# Designing a nanobody against ThiS

ThiS is a small sulfur-carrier protein of thiamine biosynthesis, and the version studied here comes from the FCB group of bacteria. The site centers on its strand residues near the C-terminus, along with a neighboring strand and nearby loops. Everything said here about structures and binding outcomes is computed rather than measured.

Target sequence: MQIVVNGAARTVAAGQTVAELVTALQLEPRHVAVELNREVLPRSAYADQVLAEGDAIELVTLVGGG

Starting nanobody: QVQLVESGGGSVQAGGSLRLSCAASGSPLSNYITAWFRQAPGKGREGVAVIVRGPHTTDAVKGRFTISQDNAKNTLYLQMNSLKPEDTAMYYCAAKEREPGSPVRLGDGNFDYWGQGTQVTVSS

The predicted pose of the binder on its target:
Amino acid sequence: MQIVVNGAARTVAAGQTVAELVTALQLEPRHVAVELNREVLPRSAYADQVLAEGDAIELVTLVGGG
Amino acid sequence: QVQLVESGGGSVQAGGSLRLSCAASGSPLSNYITAWFRQAPGKGREGVAVIVRGPHTTDAVKGRFTISQDNAKNTLYLQMNSLKPEDTAMYYCAAKEREPGSPVRLGDGNFDYWGQGTQVTVSS
């Protein structure tokens, strides 16, 4: 199925979670923030949030201090 | 295109609060990804908070600082609570244009428009 990540289309497996997407992109959850469909998704929800067809994901890298 | 002017800096005791403002002119802030950065003496300029569609803060200021934006006033804000001496720095307002397909990174090399900065000094 297709989602949009930072404005670019991406194919993902059915049932894939936001946590798995972050890992697949080789990102550290502590260093990123996620917006799902224009709303902030809290880090505690990544493992439970299943991606759906046409979901819009914005990944923000917050490595400013480190 | 967009001009940014910070205000609201000053000296405050540890535990105190300040609210920084960043007045924008020339273009609506709603067209930009907006952020606050800070630079302590002898250090690099680091990101503190960013608005993409919603607000995000770095771990260093999580729970203490709040970024917000009033598009009707074309002004970006940073509410700073529970201030610590290590928060002493020059604070900068920054903006970059929204570009589809571009990753958002909160790093000073990723932002195009900058204010002149406002000094925040926190004494113990």

Numbering is sequential along each chain and follows no antibody scheme. At the start, the binder's CDR2 lies against target A33, E35, R38, V40, E58 and V60, while CDR3 meets target N6 and the V60–L62 stretch. Each step alters the working design, the best so far. Substitutions are always in the binder.

## Step 1: V52A, T57V and L106E

Binder V52 packs against target E35, E58 and V60, and T57 grazes target L62. Binder L106 rests on L62 and shares a backbone hydrogen bond with target T61.

The variant's predicted grip is looser than before, and it is set aside. No reliable bound arrangement emerges. Shrinking one hydrophobic contact and putting a charge into another are both plausible causes.

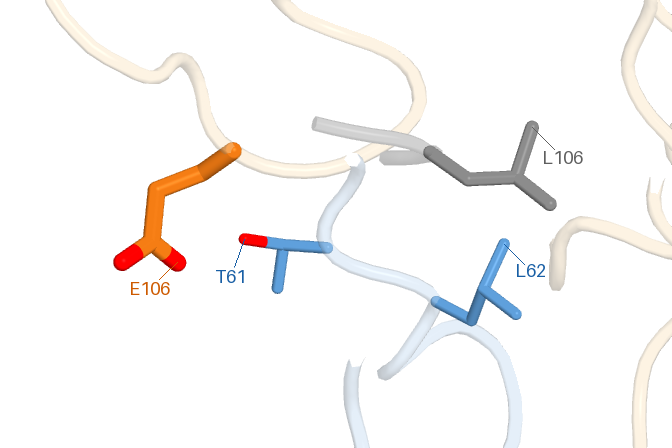
L106E by target T61 and L62, with the variant overlaid on the earlier pose; in close-ups the old side chain is gray, the new one orange and target residues blue. Only one of the repeated predictions is pictured each time, with dashes for its possible hydrogen bonds; the text follows the consensus of the predictions, so the two can differ.

## Step 2: R53P and G101Q

Binder R53 touches target E35 and R38 and hydrogen-bonds to E35 through its backbone. G101 makes a backbone-to-backbone hydrogen bond with target N6.

Following these substitutions, the complex shows severely impaired predicted binding, and both are dropped. The binder's placement becomes uncertain. Proline has no amide hydrogen to donate and glutamine cannot adopt all of glycine's conformations, so either could disrupt a backbone contact.

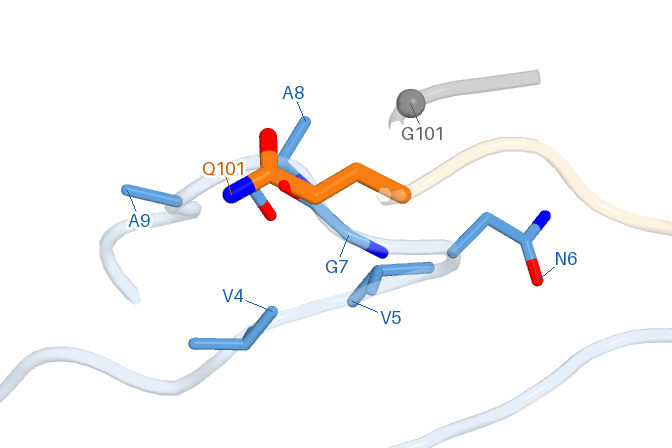
G101Q near target V4–A9, with the variant overlaid on the earlier pose.

## Step 3: T58S and D59S

Both binder residues are peripheral: T58 brushes target L62, and D59 brushes target R30 and R43.

Taken together, the substitutions appear to disfavor predicted binding, so the starting design stays. The variant has no dependable pose, which such faint original contacts do little to explain.

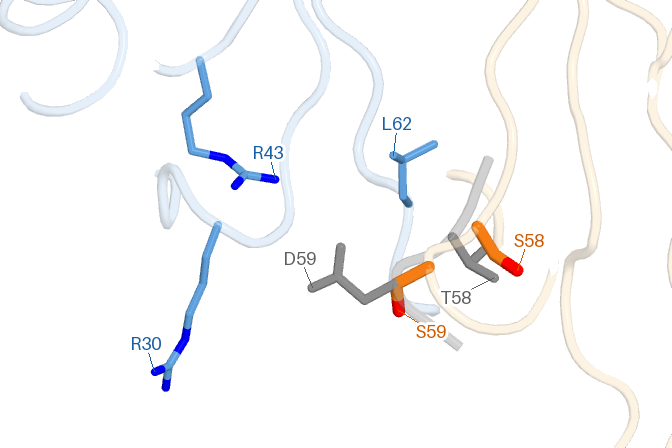
T58S and D59S with target R30, R43 and L62.

## Step 4: R53Y

Besides its contacts with target E35, binder R53 lies against target R38, bringing like charges together.

Predicted binding after R53Y is better than that of the working design, and the substitution is carried forward. Y53 keeps the backbone bond to E35 and packs against target R38 and E58. A neutral ring probably relieves the repulsion while giving those long side chains a broad surface to lean on.

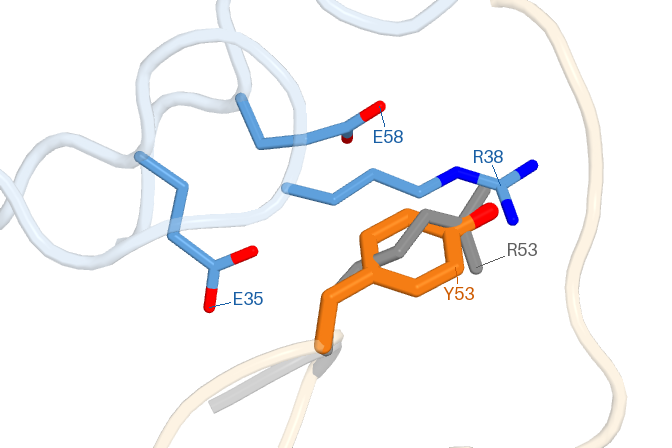
R53Y among target E35, R38 and E58.

## Step 5: G54L and G107I

Binder G54 offers only a backbone hydrogen bond to target E35. G107 has no lasting contact with the target.

The variant's predicted grip is much tighter than before, and it becomes the working design. L54 retains the bond and packs against target E35, R38, E39 and V40, while binder H56 loses touch with V40. I107 makes no stable contact. Leucine covering surface that glycine left open is the likelier explanation, although the pair is not tested separately.

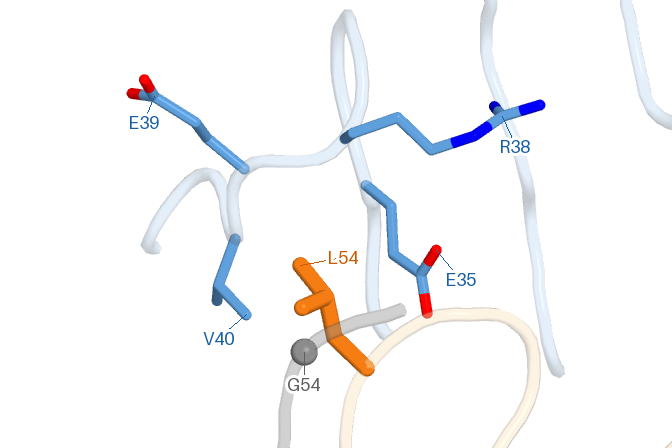
G54L beside target E35, R38, E39 and V40.

## Step 6: E99P, S102D and I107D

Binder E99 and S102 only skim target N6, and I107 has no regular partner on the target.

Following these substitutions, the complex shows improved predicted binding, and all three are kept. The new residues themselves touch little, but their neighbors shift: binder P100 now packs against N6 and P103 against target L27 and L59, while R105 eases off target T61. This suggests a better-seated CDR3, perhaps stiffened by proline, though no one substitution can be credited.

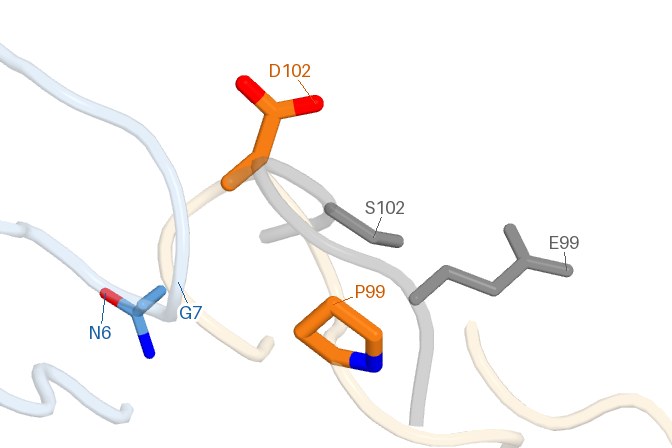
E99P and S102D near target N6 and G7.

## Step 7: L54D, G101A and P103R

Binder L54 lies against target E35, E39 and V40. G101 bonds to the backbone of target N6, and P103 sits on target L27 and L59.

As a set, these appear to strongly disfavor predicted binding, and none is kept. D54 forms a salt bridge with target R38 but sits close to the acidic E35 and E58, and CDR2's hydrogen bonds move from E35 to E58. A101 loses the N6 bond, and R103 trades hydrophobic packing for a hydrogen bond to the backbone of target L25. The new polar contacts seem a poor exchange.

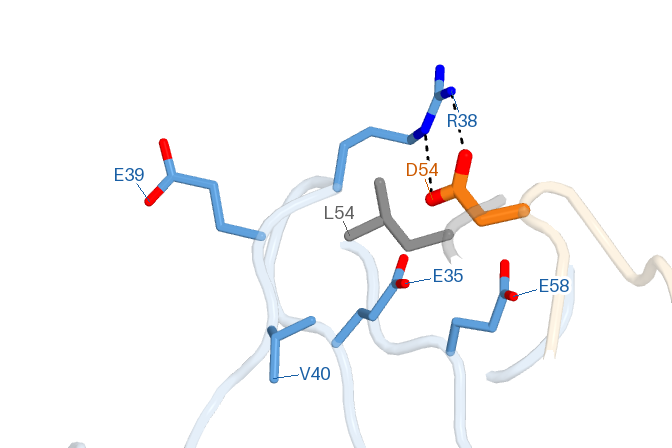
L54D among target E35, R38, E39, V40 and E58.

## Step 8: Y53S and H56Y

Binder Y53 packs against target R38 and E58. H56 hydrogen-bonds to target E35 and also contacts A33, V60 and L62.

Predicted binding after the pair is far worse than that of the working design, which stands. S53 hardly reaches the target and loses its backbone bond to E35. Y56 keeps most of histidine's contacts but leaves V60, and binder V52 comes away from E35. Losing the ring at 53 may loosen CDR2, and the larger ring at 56 may add to that.

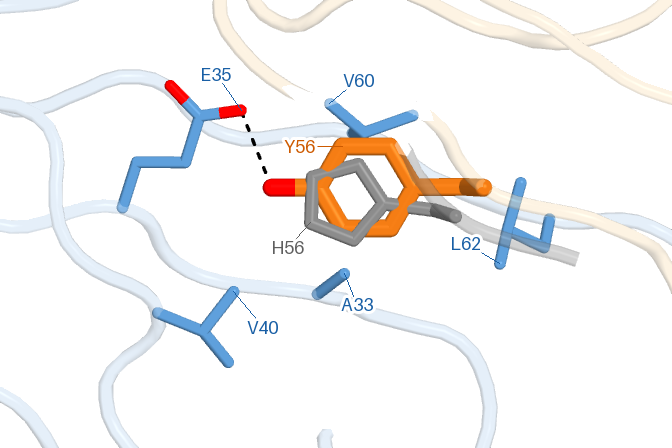
H56Y with target A33, E35, V40, V60 and L62.

## Step 9: L54R, T57F and R105S

Binder L54 covers target E35, E39 and V40, whereas T57 and R105 make only glancing contact with target L62 and T61, respectively.

The variant's predicted grip is looser than before, so it is discarded. R54 preserves leucine's contacts and adds a salt bridge to target E39 and a hydrogen bond to the backbone of R38. F57 and S105 remain marginal. The contacts do not explain the decline, which could come from any of the three.

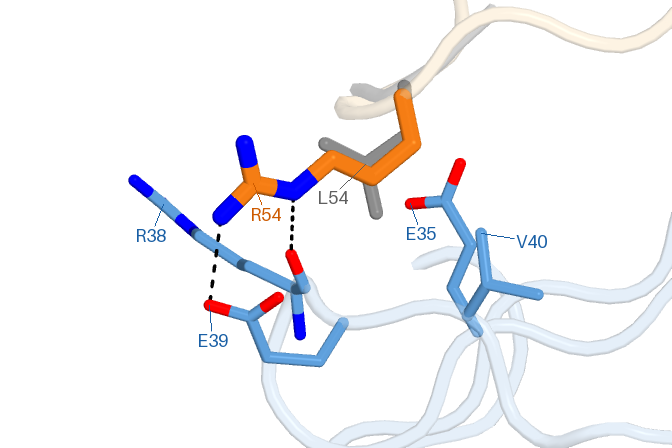
L54R beside target E35, R38, E39 and V40.

## Step 10: P100A

Binder P100 packs against target N6.

Following P100A, the complex shows essentially unchanged predicted binding, and proline stays. Alanine only grazes N6, suggesting that this packing contributes little.

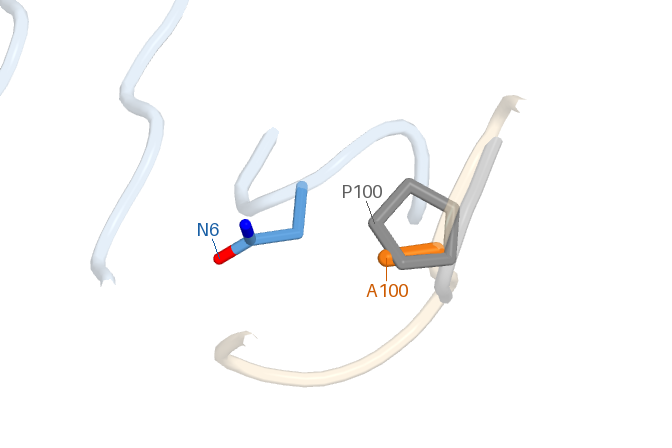
P100A next to target N6.

## Step 11: D59E, G101P and L106A

Binder D59 now has no persistent target contact. G101 and L106 bond to the backbones of target N6 and T61, respectively, and L106 also rests on target L62.

Together, the substitutions appear to strongly disfavor predicted binding, and they are dropped. Both backbone bonds disappear and the pose shifts, bringing binder I33 onto target V60 and binder G47 and V50 to L62. E59 merely brushes target R43. CDR3 has probably lost the attachments that hold it in register.

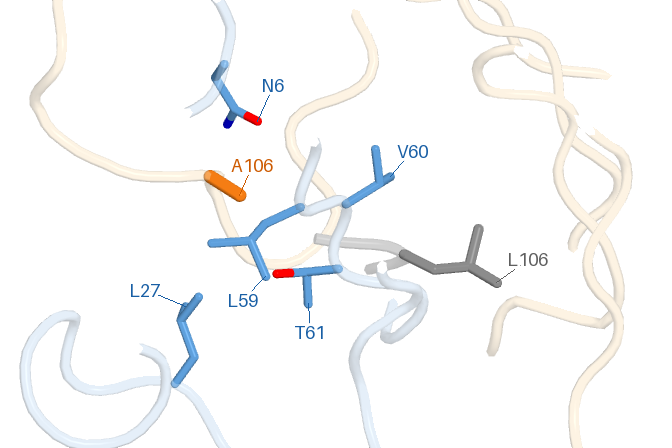
L106A with target N6, L27 and L59–T61, with the old binder overlaid on the new pose.

## Step 12: Y53D, D59L and V104W

Binder Y53 lies on target R38 and E58, and D59 stays clear of the target. V104 pairs with the backbone of target L59 and T61 and packs against V60.

Predicted binding after these changes is worse than that of the working design, so they go no further. D53 loses the ring's packing and places a negative charge near target E35 and E58, and binder L59 finds no partner. W104 still contacts the strand, but binder V52 leaves V60 and P103 leaves target L59. Both repulsion and crowding are plausible.

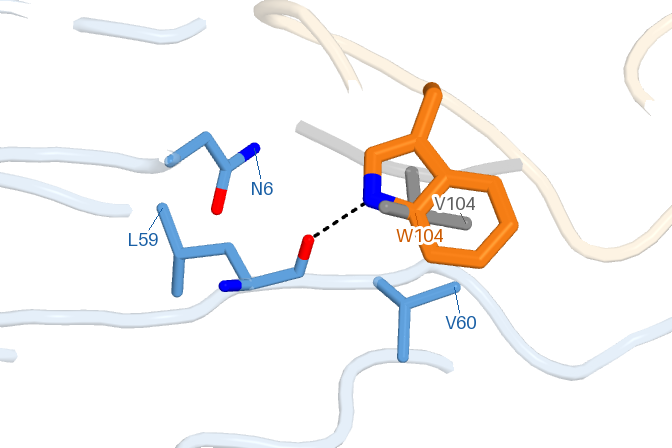
V104W with target N6, L59 and V60.

## Step 13: V50I and G101T

Binder V50 lightly touches target V60 and L62, and G101 holds the backbone bond to target N6.

The variant's predicted grip is much looser than before, and the working design stays. I50 gains packing on V60 and binder R105 returns to target T61, but T101 loses contact and P103 slips off target L59. As with the earlier replacements of G101, the loop may be unable to keep its shape without glycine, though V50I could also contribute.

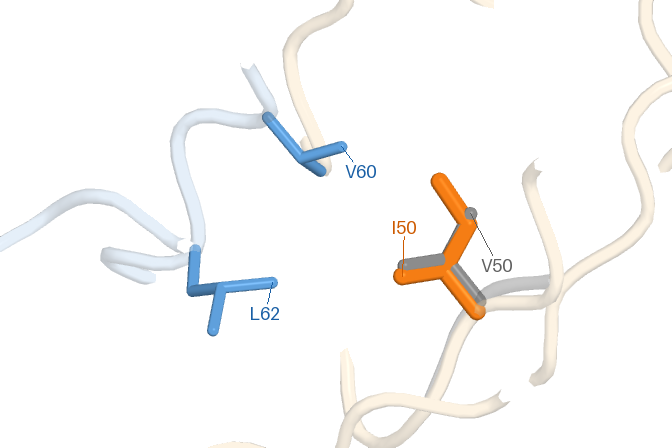
V50I beside target V60 and L62.

## Step 14: P100D

Binder P100 rests against target N6.

Following P100D, the complex shows impaired predicted binding, so proline is retained. Aspartate only skims N6. Alanine gave up the same packing without penalty, so the likely cost is the carboxylate itself, perhaps because it has no good partner and lies near binder D102.

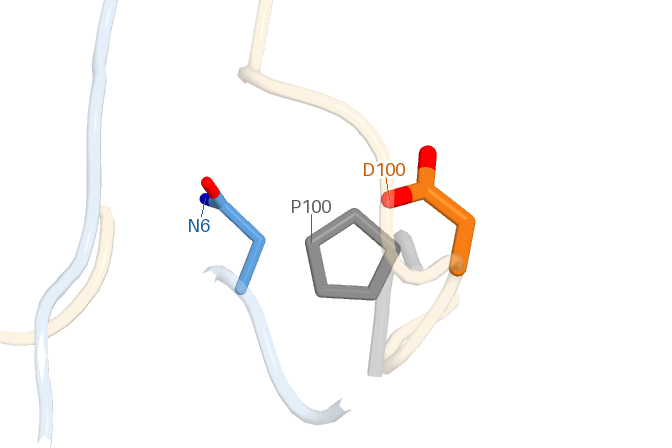
P100D next to target N6.

## Step 15: D59S

Binder D59 has no sustained contact with the target.

Taken on its own, D59S appears neutral for predicted binding and is not adopted. Serine hydrogen-bonds to the backbone of target G65, in a tail that is probably too flexible to offer much. The result hints that T58S mattered in step 3, although the background design was different.

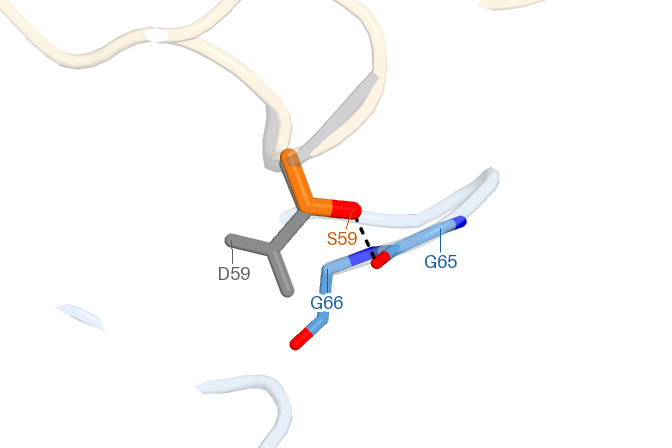
D59S near target G65 and G66.

## Step 16: V50P

Binder V50 sits just within reach of target V60 and L62.

Predicted binding after V50P is far worse than that of the working design, and valine stays. No trustworthy pose is found. Since the original contact is so light, proline more likely disturbs the binder's own strand leading into CDR2.

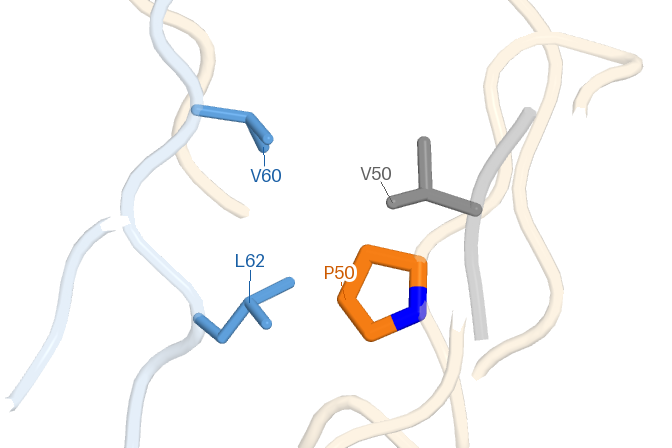
V50P near target V60 and L62, with the variant overlaid on the earlier pose.

## Step 17: V104I

Binder V104 bonds to the backbone of target L59 and T61, with its side chain on V60.

The V104I variant's predicted grip is about as tight as before, and the working design is unchanged. Isoleucine reproduces these contacts. Both residues are β-branched and suit strand pairing, and the extra carbon seems to add nothing.

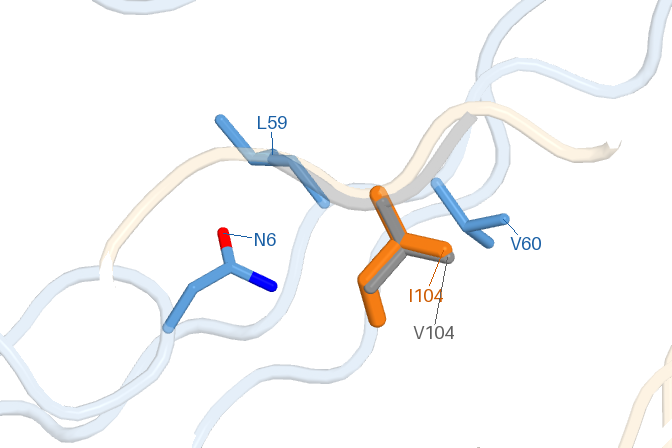
V104I with target N6, L59 and V60.

## Step 18: Y53S, P100D and P103V

Binder Y53 packs against target R38 and E58, P100 against N6, and P103 against L27 and L59.

Following these substitutions, the complex shows severely impaired predicted binding, and they are rejected. S53 hydrogen-bonds to target E35 but loses the ring's packing, D100 only brushes target N6–A8, and V103 keeps proline's contacts. P100D was unfavorable alone, and losing tyrosine probably deepens the loss.

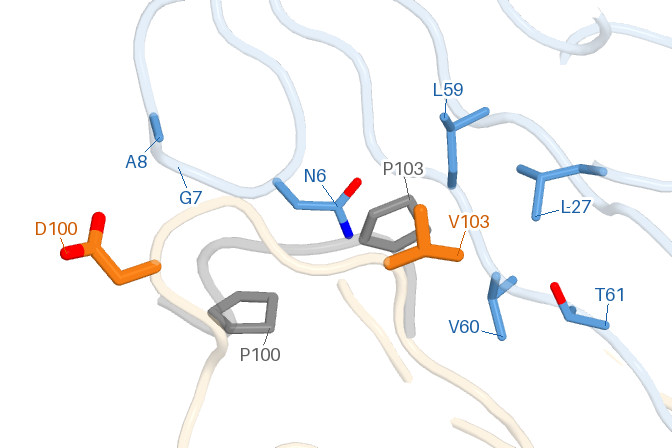
P100D and P103V with target N6–A8, L27 and L59–T61.

## The resulting design

The best design is the one from step 6, which differs from the start by R53Y, G54L, E99P, S102D and G107D. It is predicted to bind far better than the starting nanobody, with a confidently modelled interface.

Final sequence: QVQLVESGGGSVQAGGSLRLSCAASGSPLSNYITAWFRQAPGKGREGVAVIVYLPHTTDAVKGRFTISQDNAKNTLYLQMNSLKPEDTAMYYCAAKERPPGDPVRLDDGNFDYWGQGTQVTVSS

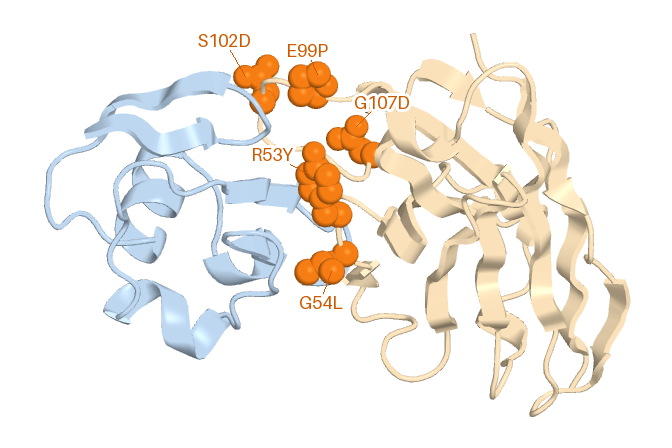
The whole final complex, with the target pale blue, the binder pale orange and side chains that differ from the start as orange spheres.

## What ThiS wants from a binder

Around target E35, the predictions favor hydrogen bonds surrounded by uncharged packing. Binder V52 covers E35, E58 and V60, an aromatic residue at 53 lies on R38 and E58, and leucine at 54 reaches E39 and V40. H56 and the backbones of 53 and 54 bond to E35. Because this patch mixes positive and negative charges, a charged side chain risks repulsion, and variants that gained salt bridges from position 54 still fared worse.

Along target L59–L62, the predictions favor backbone pairing by binder 104 and 106, with valine or isoleucine at 104 and leucine at 106. A compact nonpolar residue such as P103 suits target L27 and L59. Glycine at 101 keeps the bond to target N6, and every variant replacing it fared far worse, though always alongside other substitutions.

Position 100 tolerates alanine and position 59 tolerates serine. The clearest things to avoid in these predictions are proline at 50, aspartate at 100 and a return to arginine at 53. Combined substitutions also argue against small or acidic residues at 53, and against giving up hydrophobic packing for an extra polar contact.